The target is the potassium binding protein Kbp: MGFWDFLHGSGKKLETETPDAAPTPAVLKKEVSDLGLDTTGLEIKVEGDKVKLEGQAVSPEVKEKVILAVGNVQGVASVEAEDEPNAPAPRFHTVKKGETLSHIAKAELGHANRYMDIFEANRPMLSQPDEIYPGQVLRIPQAA

The starting binder is a nanobody: EVQLVESGGGLVQAGGSLRLSCVASGITIEDHLMAWYRQPPGNERDWVATIIEDDTKYADSVKGRFTVSRDNAKNTLYLQMNSLEPEDTATYYCWDEANRIWGQGTLVTVSS

Folding the sequences together gives this model.
Amino acid sequence: MGFWDFLHGSGKKLETETPDAAPTPAVLKKEVSDLGLDTTGLEIKVEGDKVKLEGQAVSPEVKEKVILAVGNVQGVASVEAEDEPNAPAPRFHTVKKGETLSHIAKAELGHANRYMDIFEANRPMLSQPDEIYPGQVLRIPQAA
Amino acid sequence: EVQLVESGGGLVQAGGSLRLSCVASGITIEDHLMAWYRQPPGNERDWVATIIEDDTKYADSVKGRFTVSRDNAKNTLYLQMNSLEPEDTATYYCWDEANRIWGQGTLVTVSS
Repeated sequence: MGFWDFLHGSGKKLETETPDAAPTPAVLKKEVSDLGLDTTGLEIKVEGDKVKLEGQAVSPEVKEKVILAVGNVQGVASVEAEDEPNAPAPRFHTVKKGETLSHIAKAELGHANRYMDIFEANRPMLSQPDEIYPGQVLRIPQAA
Repeated sequence: EVQLVESGGGLVQAGGSLRLSCVASGITIEDHLMAWYRQPPGNERDWVATIIEDDTKYADSVKGRFTVSRDNAKNTLYLQMNSLEPEDTATYYCWDEANRIWGQGTLVTVSS
């Protein structure tokens, strides 16, 4: 079981019953599907501001992207998901104030010019390389 | 006023060459990650090339044909485009990551 914390008060705004609650499972699933991510094998559950993903994704990459797609939603404070068998643990980075993708690439991958690898690891949630914000959680591709 | 201004686009026959320039005003681009992107007609903006200091990277579709460089004394980013193909037709944009700004674009049309 993996648990990831997210910044409850920021992120993408979706329809909710109250400002402090996460969106319903149906709203979250629609958001994930609208991004083009394959939710086959996954079930989304919501308990207050916690999202729980149950089942197996079509791949570890897709599961990581779904975790971030639902976690970076306003009203979501945490995401819980089953571990993927035979896959390394996800590598996530929370964007700090003033960071760019090249700062993150330098810190996490050793080379600022690998910023495109981080951008691609977060497509389609990122559509342009300058769309990051403080508190956003990003997927870092494995270094080696 | 802070801006990037691309120039050097135009109509060129397949196999030809063009050199694009991106002049920065109101900011200094030395030490910044700078990039060229292109937007083919009716399509999304695609990455072309990136430079930071002396480190360069290229999209596979342009590798060996395009060269990104900069002249810090002129505060200018360049894209040398050789062996142009009709698929290279696009509006080309420069981007300064540190300031999160894009230029207005310069149109390159490659005819067959």

The site spans helical residues of the target, including Ser102, Tyr115 and Met116, and loop residues, including Thr100, Asn113 and Asp130. The binder's CDR2 starts out against target Asn113, its CDR3 reaches Thr100 and Asp130, and CDR1 and the framework help surround Tyr115. Numbering is sequential along each chain and follows no antibody scheme.

All structures and effects come from comparing computed models of the interface, and none is measured. Each trial edits the best design so far, called the reference, which is replaced only when a variant improves on it.

## Trial 1: Glu97 in CDR3

Glutamate 97 to glutamine on the binder sends predicted binding far below the reference. Glu97 hydrogen-bonds to target Thr100 and Ser102 and to the backbone of Leu101 and Ser102. The variant cannot be placed reliably. Glutamine keeps the length but trades a charged acceptor oxygen for a donor group, which probably suits this cluster poorly.

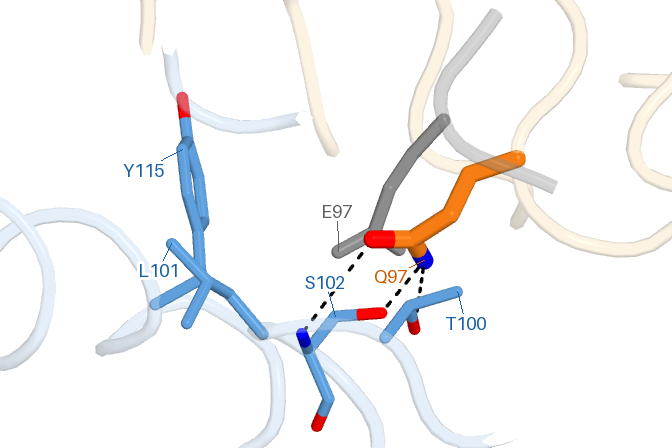
Glutamate 97 to glutamine near target Thr100, Leu101, Ser102 and Tyr115, with the old side chain gray, the new one orange and target residues blue. The close-ups each come from a single predicted structure, whose polar contacts are dashed; a bond that most other predictions lack is treated as absent in the text.

## Trial 2: Asp55 in CDR2

The model suggests that aspartate 55 to asparagine hinders recognition of the target. Asp55 rests against target Asn113 and hydrogen-bonds to it, whereas the variant's position is uncertain. A carboxylate may be the better partner for the target's amide.

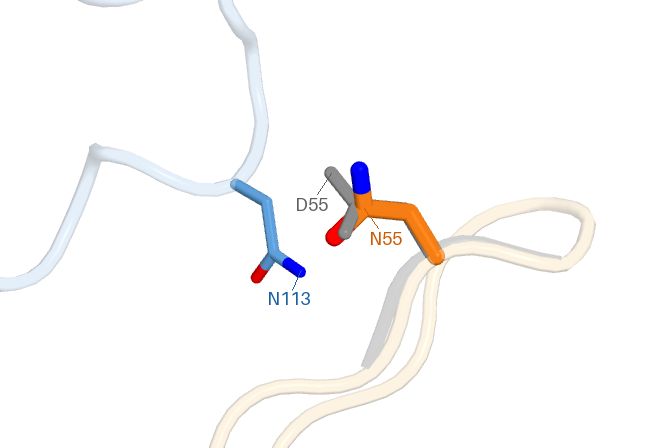
Aspartate 55 to asparagine beside target Asn113, with the variant laid onto the earlier pose.

## Trial 3: Ala98 in CDR3

Owing to alanine 98 to proline, the predicted complex strengthens, and this variant becomes the reference. Ala98 has no consistent target contact, and proline only grazes target Thr100 and His103.

The binder also shifts. Its Leu33 gains contact with target Ser102, and its Tyr37 trades a hydrogen bond to Tyr115 for bonds to the side chain and backbone of Asp130. Binder Thr50 loses its bond to Tyr115, and Asp55 its packing against Asn113. Proline restricts the backbone, so the benefit may come from shaping the loop beside Glu97.

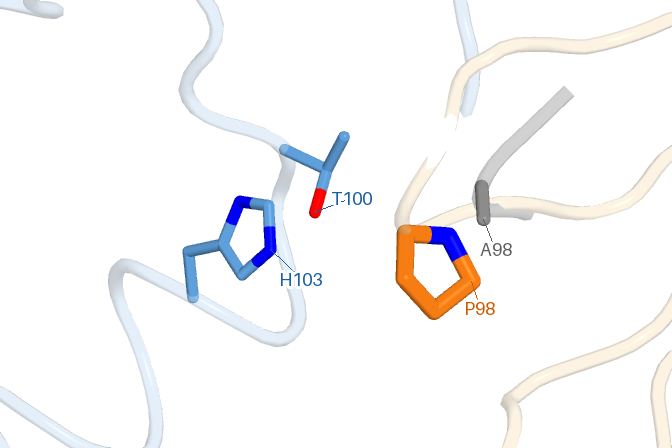
Alanine 98 to proline near target Thr100 and His103.

## Trial 4: Leu33 in CDR1

After leucine 33 to tryptophan, predicted affinity is much lower. Leu33 lies against target Ser102 and Tyr115, and tryptophan leaves the model without a dependable arrangement. The indole ring is probably too bulky for this space.

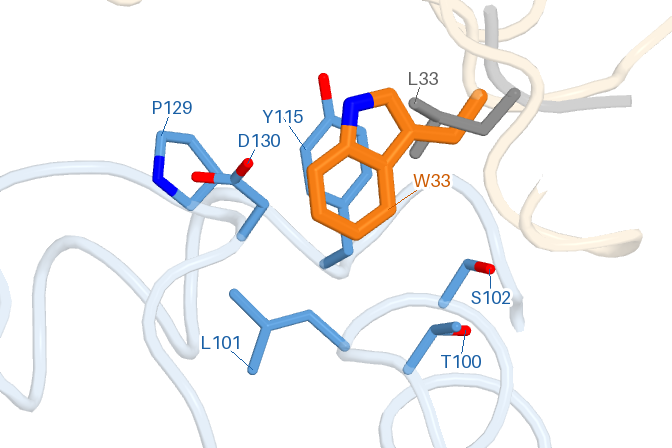
Leucine 33 to tryptophan among target Thr100, Leu101, Ser102, Tyr115, Pro129 and Asp130.

## Trial 5: Trp95 in CDR3

Swap in histidine for tryptophan 95 and predicted binding stays about level with the reference, which is kept. Trp95 leans on target Asp130, while the smaller histidine holds no steady contact. The binder moves: Leu33 leaves target Ser102 for Ala112 and Asn113, and Tyr37 switches its bonding from Asp130 back to Tyr115. The new contacts may offset the lost ones.

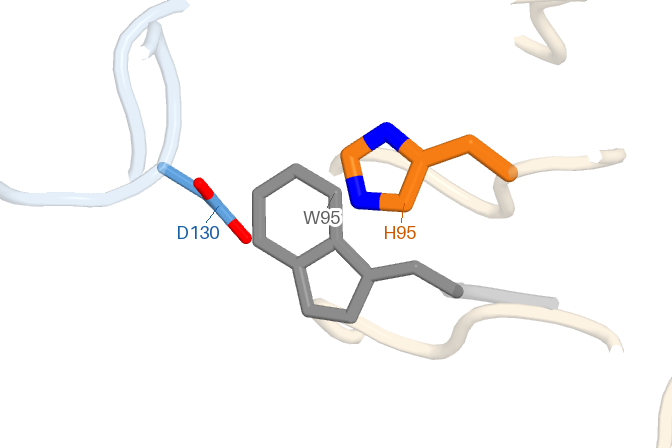
Tryptophan 95 to histidine near target Asp130.

## Trial 6: Glu97 in CDR3

Glutamate 97 to aspartate on the binder brings predicted binding sharply down. The hydrogen bonds to target Thr100, Leu101 and Ser102 give way to an uncertain placement. Aspartate keeps the charge but is one carbon shorter. Together with the glutamine result, this suggests that both charge and reach matter.

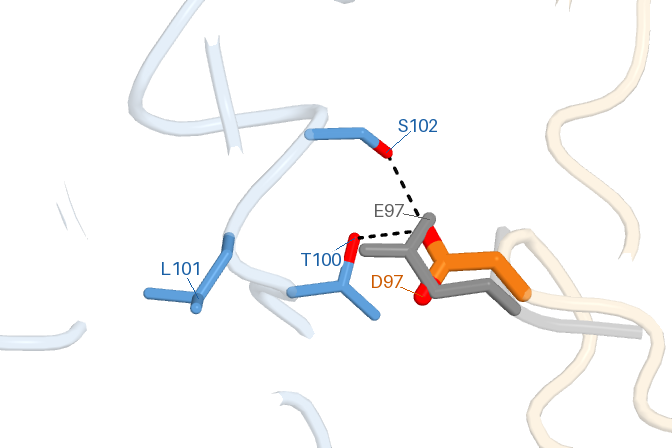
Glutamate 97 to aspartate near target Thr100, Leu101 and Ser102.

## Trial 7: Lys57 in CDR2

The model suggests that lysine 57 to asparagine greatly enhances recognition of the target. The variant, which also carries Pro98, becomes the reference. Lysine only lies against target Met116. Asparagine keeps that contact and adds a hydrogen bond to Tyr115, and binder Thr50 regains its own bond to that tyrosine. A short, neutral amide appears well placed to complete this polar network.

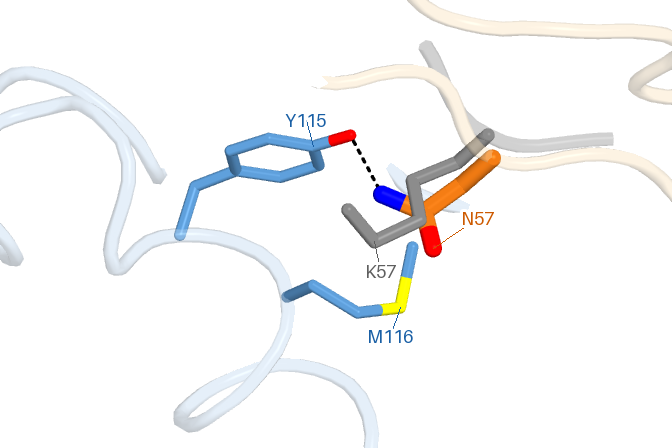
Lysine 57 to asparagine beside target Tyr115 and Met116.

## Trial 8: Ile52 in CDR2

Owing to isoleucine 52 to valine, the modelled complex weakens. Both side chains touch target Ala112, Asn113 and Tyr115, but the bond from binder Thr50 to Tyr115 disappears. With one carbon fewer, valine may support the tyrosine less snugly.

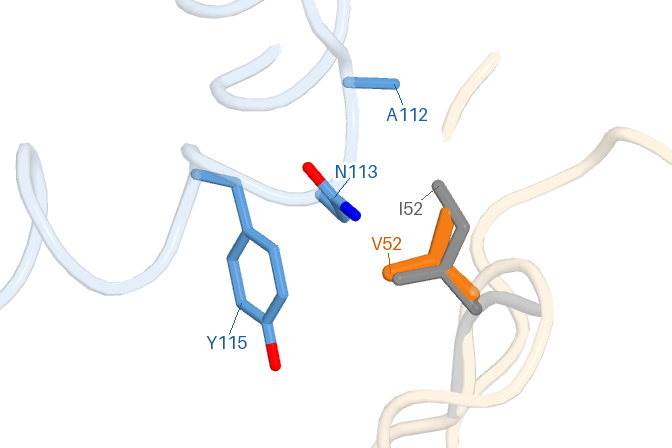
Isoleucine 52 to valine against target Ala112, Asn113 and Tyr115.

## Trial 9: Ile52 in CDR2

After isoleucine 52 to leucine, computed affinity is far lower. Contacts with target Ala112, Asn113 and Tyr115 remain, while binder Leu33 loses Ser102. These contacts do not readily explain so large a drop. Leucine has the same size but branches farther from the backbone, so shape may be responsible.

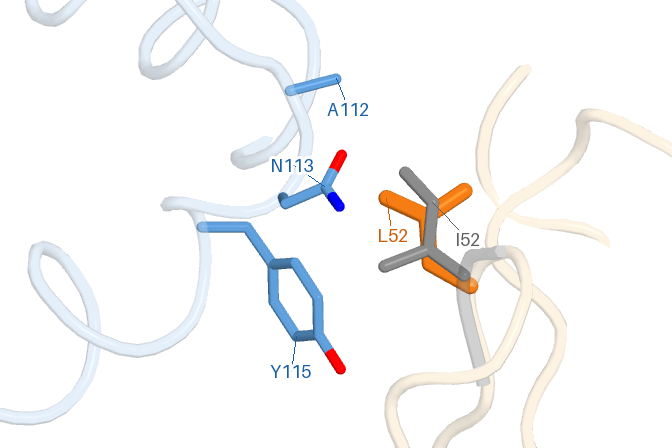
Isoleucine 52 to leucine against target Ala112, Asn113 and Tyr115.

## Trial 10: Asn57 in CDR2

Swap in tyrosine for asparagine 57 and the design is predicted to be a weaker binder. The ring meets target Tyr115 and Met116 but lacks asparagine's hydrogen bond to Tyr115. Binder framework residues Tyr37, Arg45 and Trp47 also lose their hold on target Gln128. Aromatic packing seems an incomplete substitute for the polar contact.

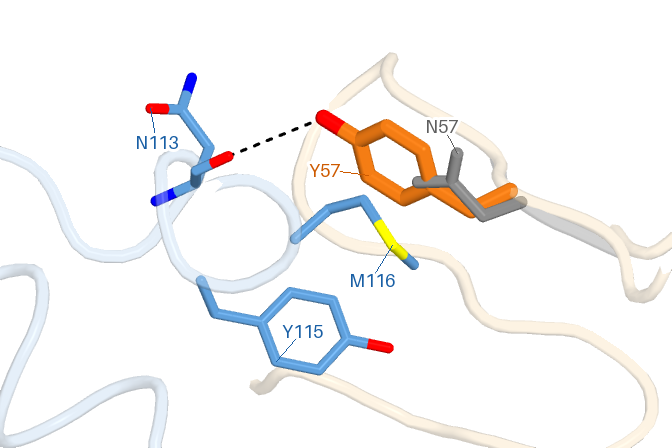
Asparagine 57 to tyrosine near target Asn113, Tyr115 and Met116.

## Trial 11: Trp95 in CDR3

Tryptophan 95 to histidine, now on a binder carrying Asn57, puts predicted binding far below the reference. Here Trp95 covers target Pro129 and Asp130, and histidine merely brushes Asp130. As the binder shifts, Leu33 trades target Ser102 for Ala112. Binder Tyr37 gains Tyr115 and Pro129 but loses Gln128 and the Asp130 backbone. An edit that was neutral in trial 5 is thus costly here, perhaps because the improved arrangement depends more on the large ring.

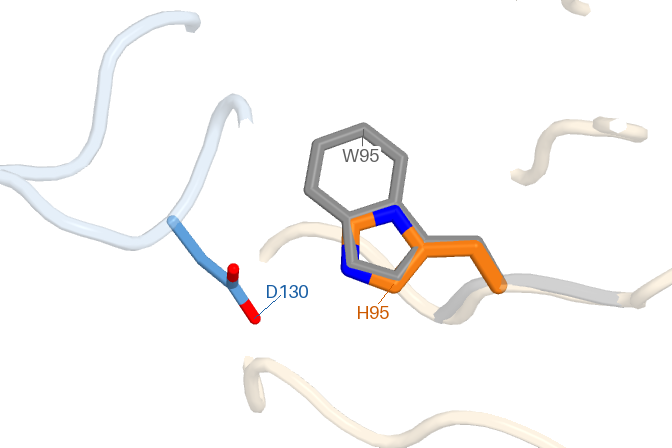
Tryptophan 95 to histidine near target Asp130, with the old binder laid onto the new pose.

## Trial 12: Ile52 in CDR2

The model suggests that isoleucine 52 to tryptophan severely hinders recognition. Isoleucine fits against target Ala112, Asn113 and Tyr115, whereas the variant has no trustworthy placement. With smaller, rebranched and larger side chains all scoring below it, isoleucine appears closely matched to this surface.

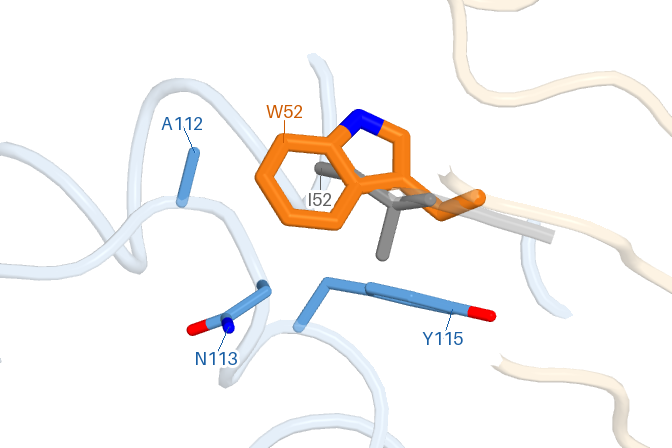
Isoleucine 52 to tryptophan near target Ala112, Asn113 and Tyr115.

## Trial 13: Leu33 in CDR1

Owing to leucine 33 to threonine, the predicted complex weakens greatly. Leucine bridges target Ser102 and Tyr115, but the threonine variant cannot be positioned with confidence. The shorter, more polar side chain probably leaves that space underfilled.

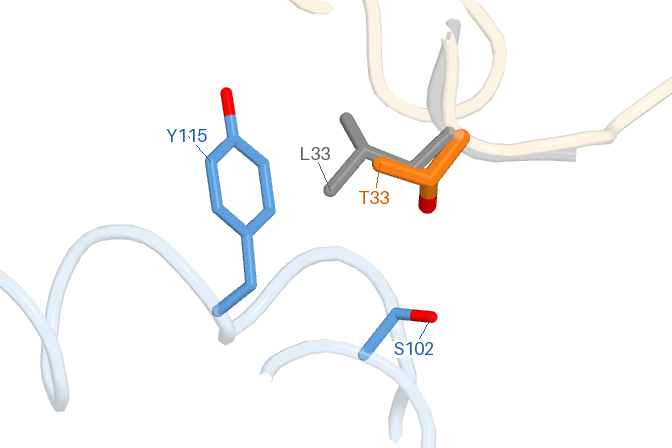
Leucine 33 to threonine near target Ser102 and Tyr115, with the variant laid onto the earlier pose.

## Trial 14: Leu33 in CDR1

After leucine 33 to methionine, expected affinity is much lower. Methionine keeps the contact with target Tyr115 but loses Ser102. Hydrophobic character and similar volume seem insufficient, and leucine's forked end may be what lets it touch both.

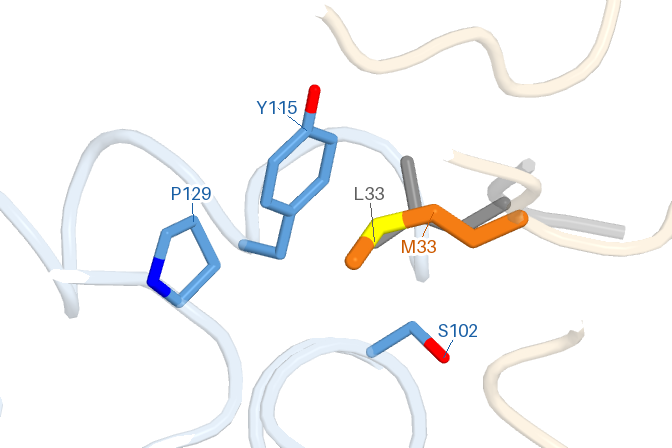
Leucine 33 to methionine near target Ser102, Tyr115 and Pro129.

## Trial 15: Asn57 in CDR2

Swap in threonine for asparagine 57 and the modelled binder ends up far weaker. Asparagine bonds to target Tyr115 and touches Met116, while the variant settles into no reliable position. Threonine can also form hydrogen bonds, but its hydroxyl may sit too near the backbone to reach.

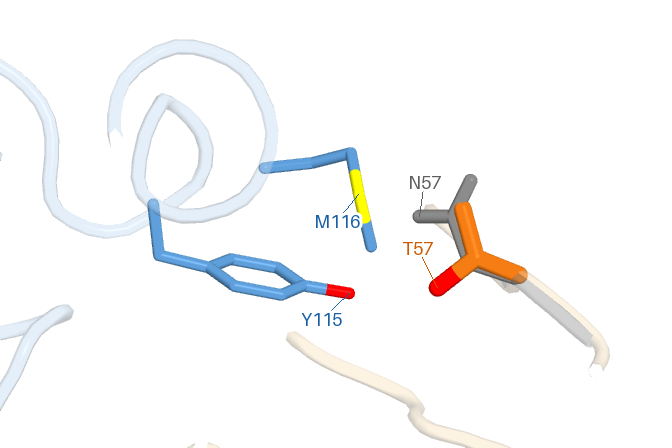
Asparagine 57 to threonine near target Tyr115 and Met116, with the variant laid onto the earlier pose.

## Trial 16: Arg100 in CDR3

Arginine 100 to isoleucine on the binder leaves predicted binding essentially flat, and the reference stands. Arginine rests against target Gly98 and Thr100, and isoleucine retains only Thr100. Neither the positive charge nor the Gly98 contact appears essential.

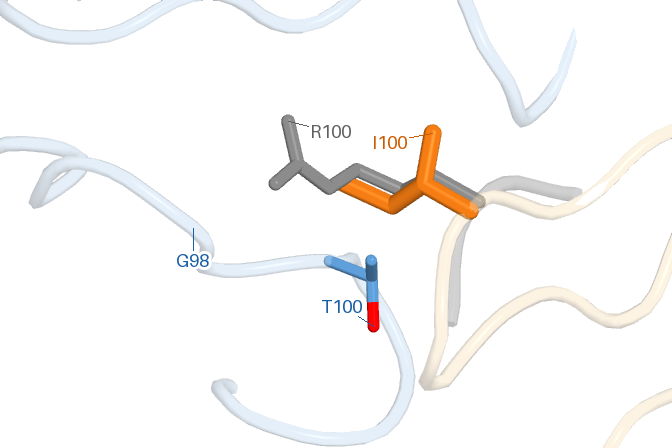
Arginine 100 to isoleucine near target Gly98 and Thr100.

## Trial 17: Asn57 in CDR2

The model suggests that asparagine 57 to alanine strongly hinders recognition. Alanine gives up the Tyr115 bond and Met116 contact, and only skims target Asn113. The binder repositions, bringing its Trp95 against target Tyr115 and its Arg100 against Asp130, while its Tyr37 loses Gln128 and the bonds to Asp130. The amide therefore seems to help hold the wider interface in place.

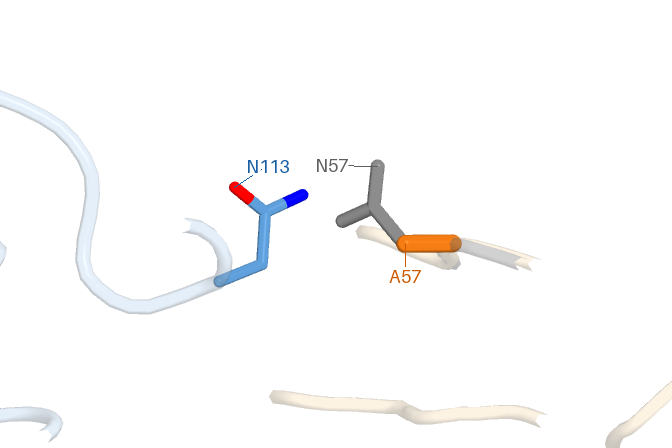
Asparagine 57 to alanine near target Asn113, with the old binder laid onto the new pose.

## Trial 18: Arg100 in CDR3

Owing to arginine 100 to tyrosine, the computed complex weakens substantially. Tyrosine keeps target Thr100 but exchanges Gly98 for Asp130, and the binder shifts. Its Tyr37 and Trp95 gain contacts with target Tyr115, but Leu33 loses Ser102, and Tyr37 loses Gln128 and the Asp130 backbone. Since isoleucine is tolerated, the rigid ring is a likelier cause than the missing charge.

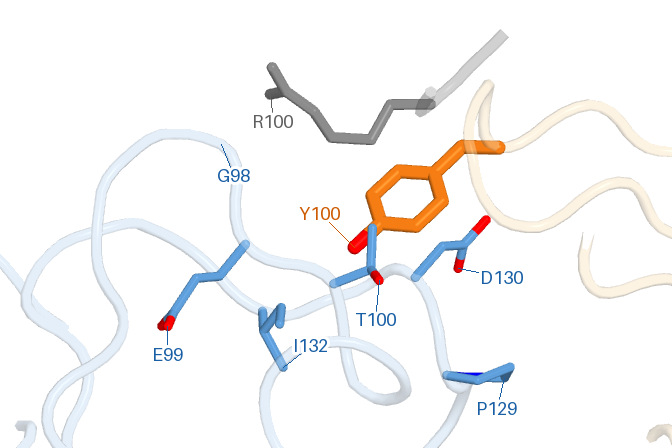
Arginine 100 to tyrosine among target Gly98, Glu99, Thr100, Pro129, Asp130 and Ile132.

## The resulting design

The best design overall is the one from trial 7, combining alanine 98 to proline with lysine 57 to asparagine. Its interface is modelled with confidence, and it is predicted to bind far better than the start.

Its sequence is: EVQLVESGGGLVQAGGSLRLSCVASGITIEDHLMAWYRQPPGNERDWVATIIEDDTNYADSVKGRFTVSRDNAKNTLYLQMNSLEPEDTATYYCWDEPNRIWGQGTLVTVSS

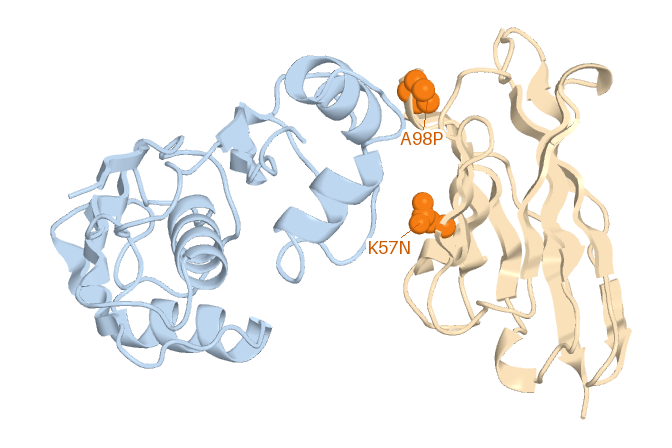
The final complex, with the target pale blue, the binder pale orange and the changed side chains, Asn57 and Pro98, as orange spheres.

## What this target wants

The predictions favor a binder that surrounds target Tyr115, with hydrogen bonds from Asn57 and Thr50 and branched hydrophobic side chains from Leu33 and Ile52. They favor carboxylates at two polar anchors: a full-length glutamate at binder position 97 for target Thr100, Leu101 and Ser102, and aspartate at position 55 for target Asn113. Proline is preferred to alanine at binder position 98.

Target Gln128, Pro129 and Asp130 are met by binder Trp95, whose large ring matters once Asn57 is present, and by framework residues Tyr37, Arg45, Trp47 and Trp102. Those framework residues and Thr50 were not varied, so their roles rest on modelled contacts alone.

The predictions argue against neutralizing either carboxylate, shortening Glu97, replacing the Asn57 amide, or making even conservative swaps at binder positions 33 and 52. Binder position 100 accepts arginine or isoleucine, but the aromatic replacements tried there and at positions 33, 52 and 57 all lower predicted binding.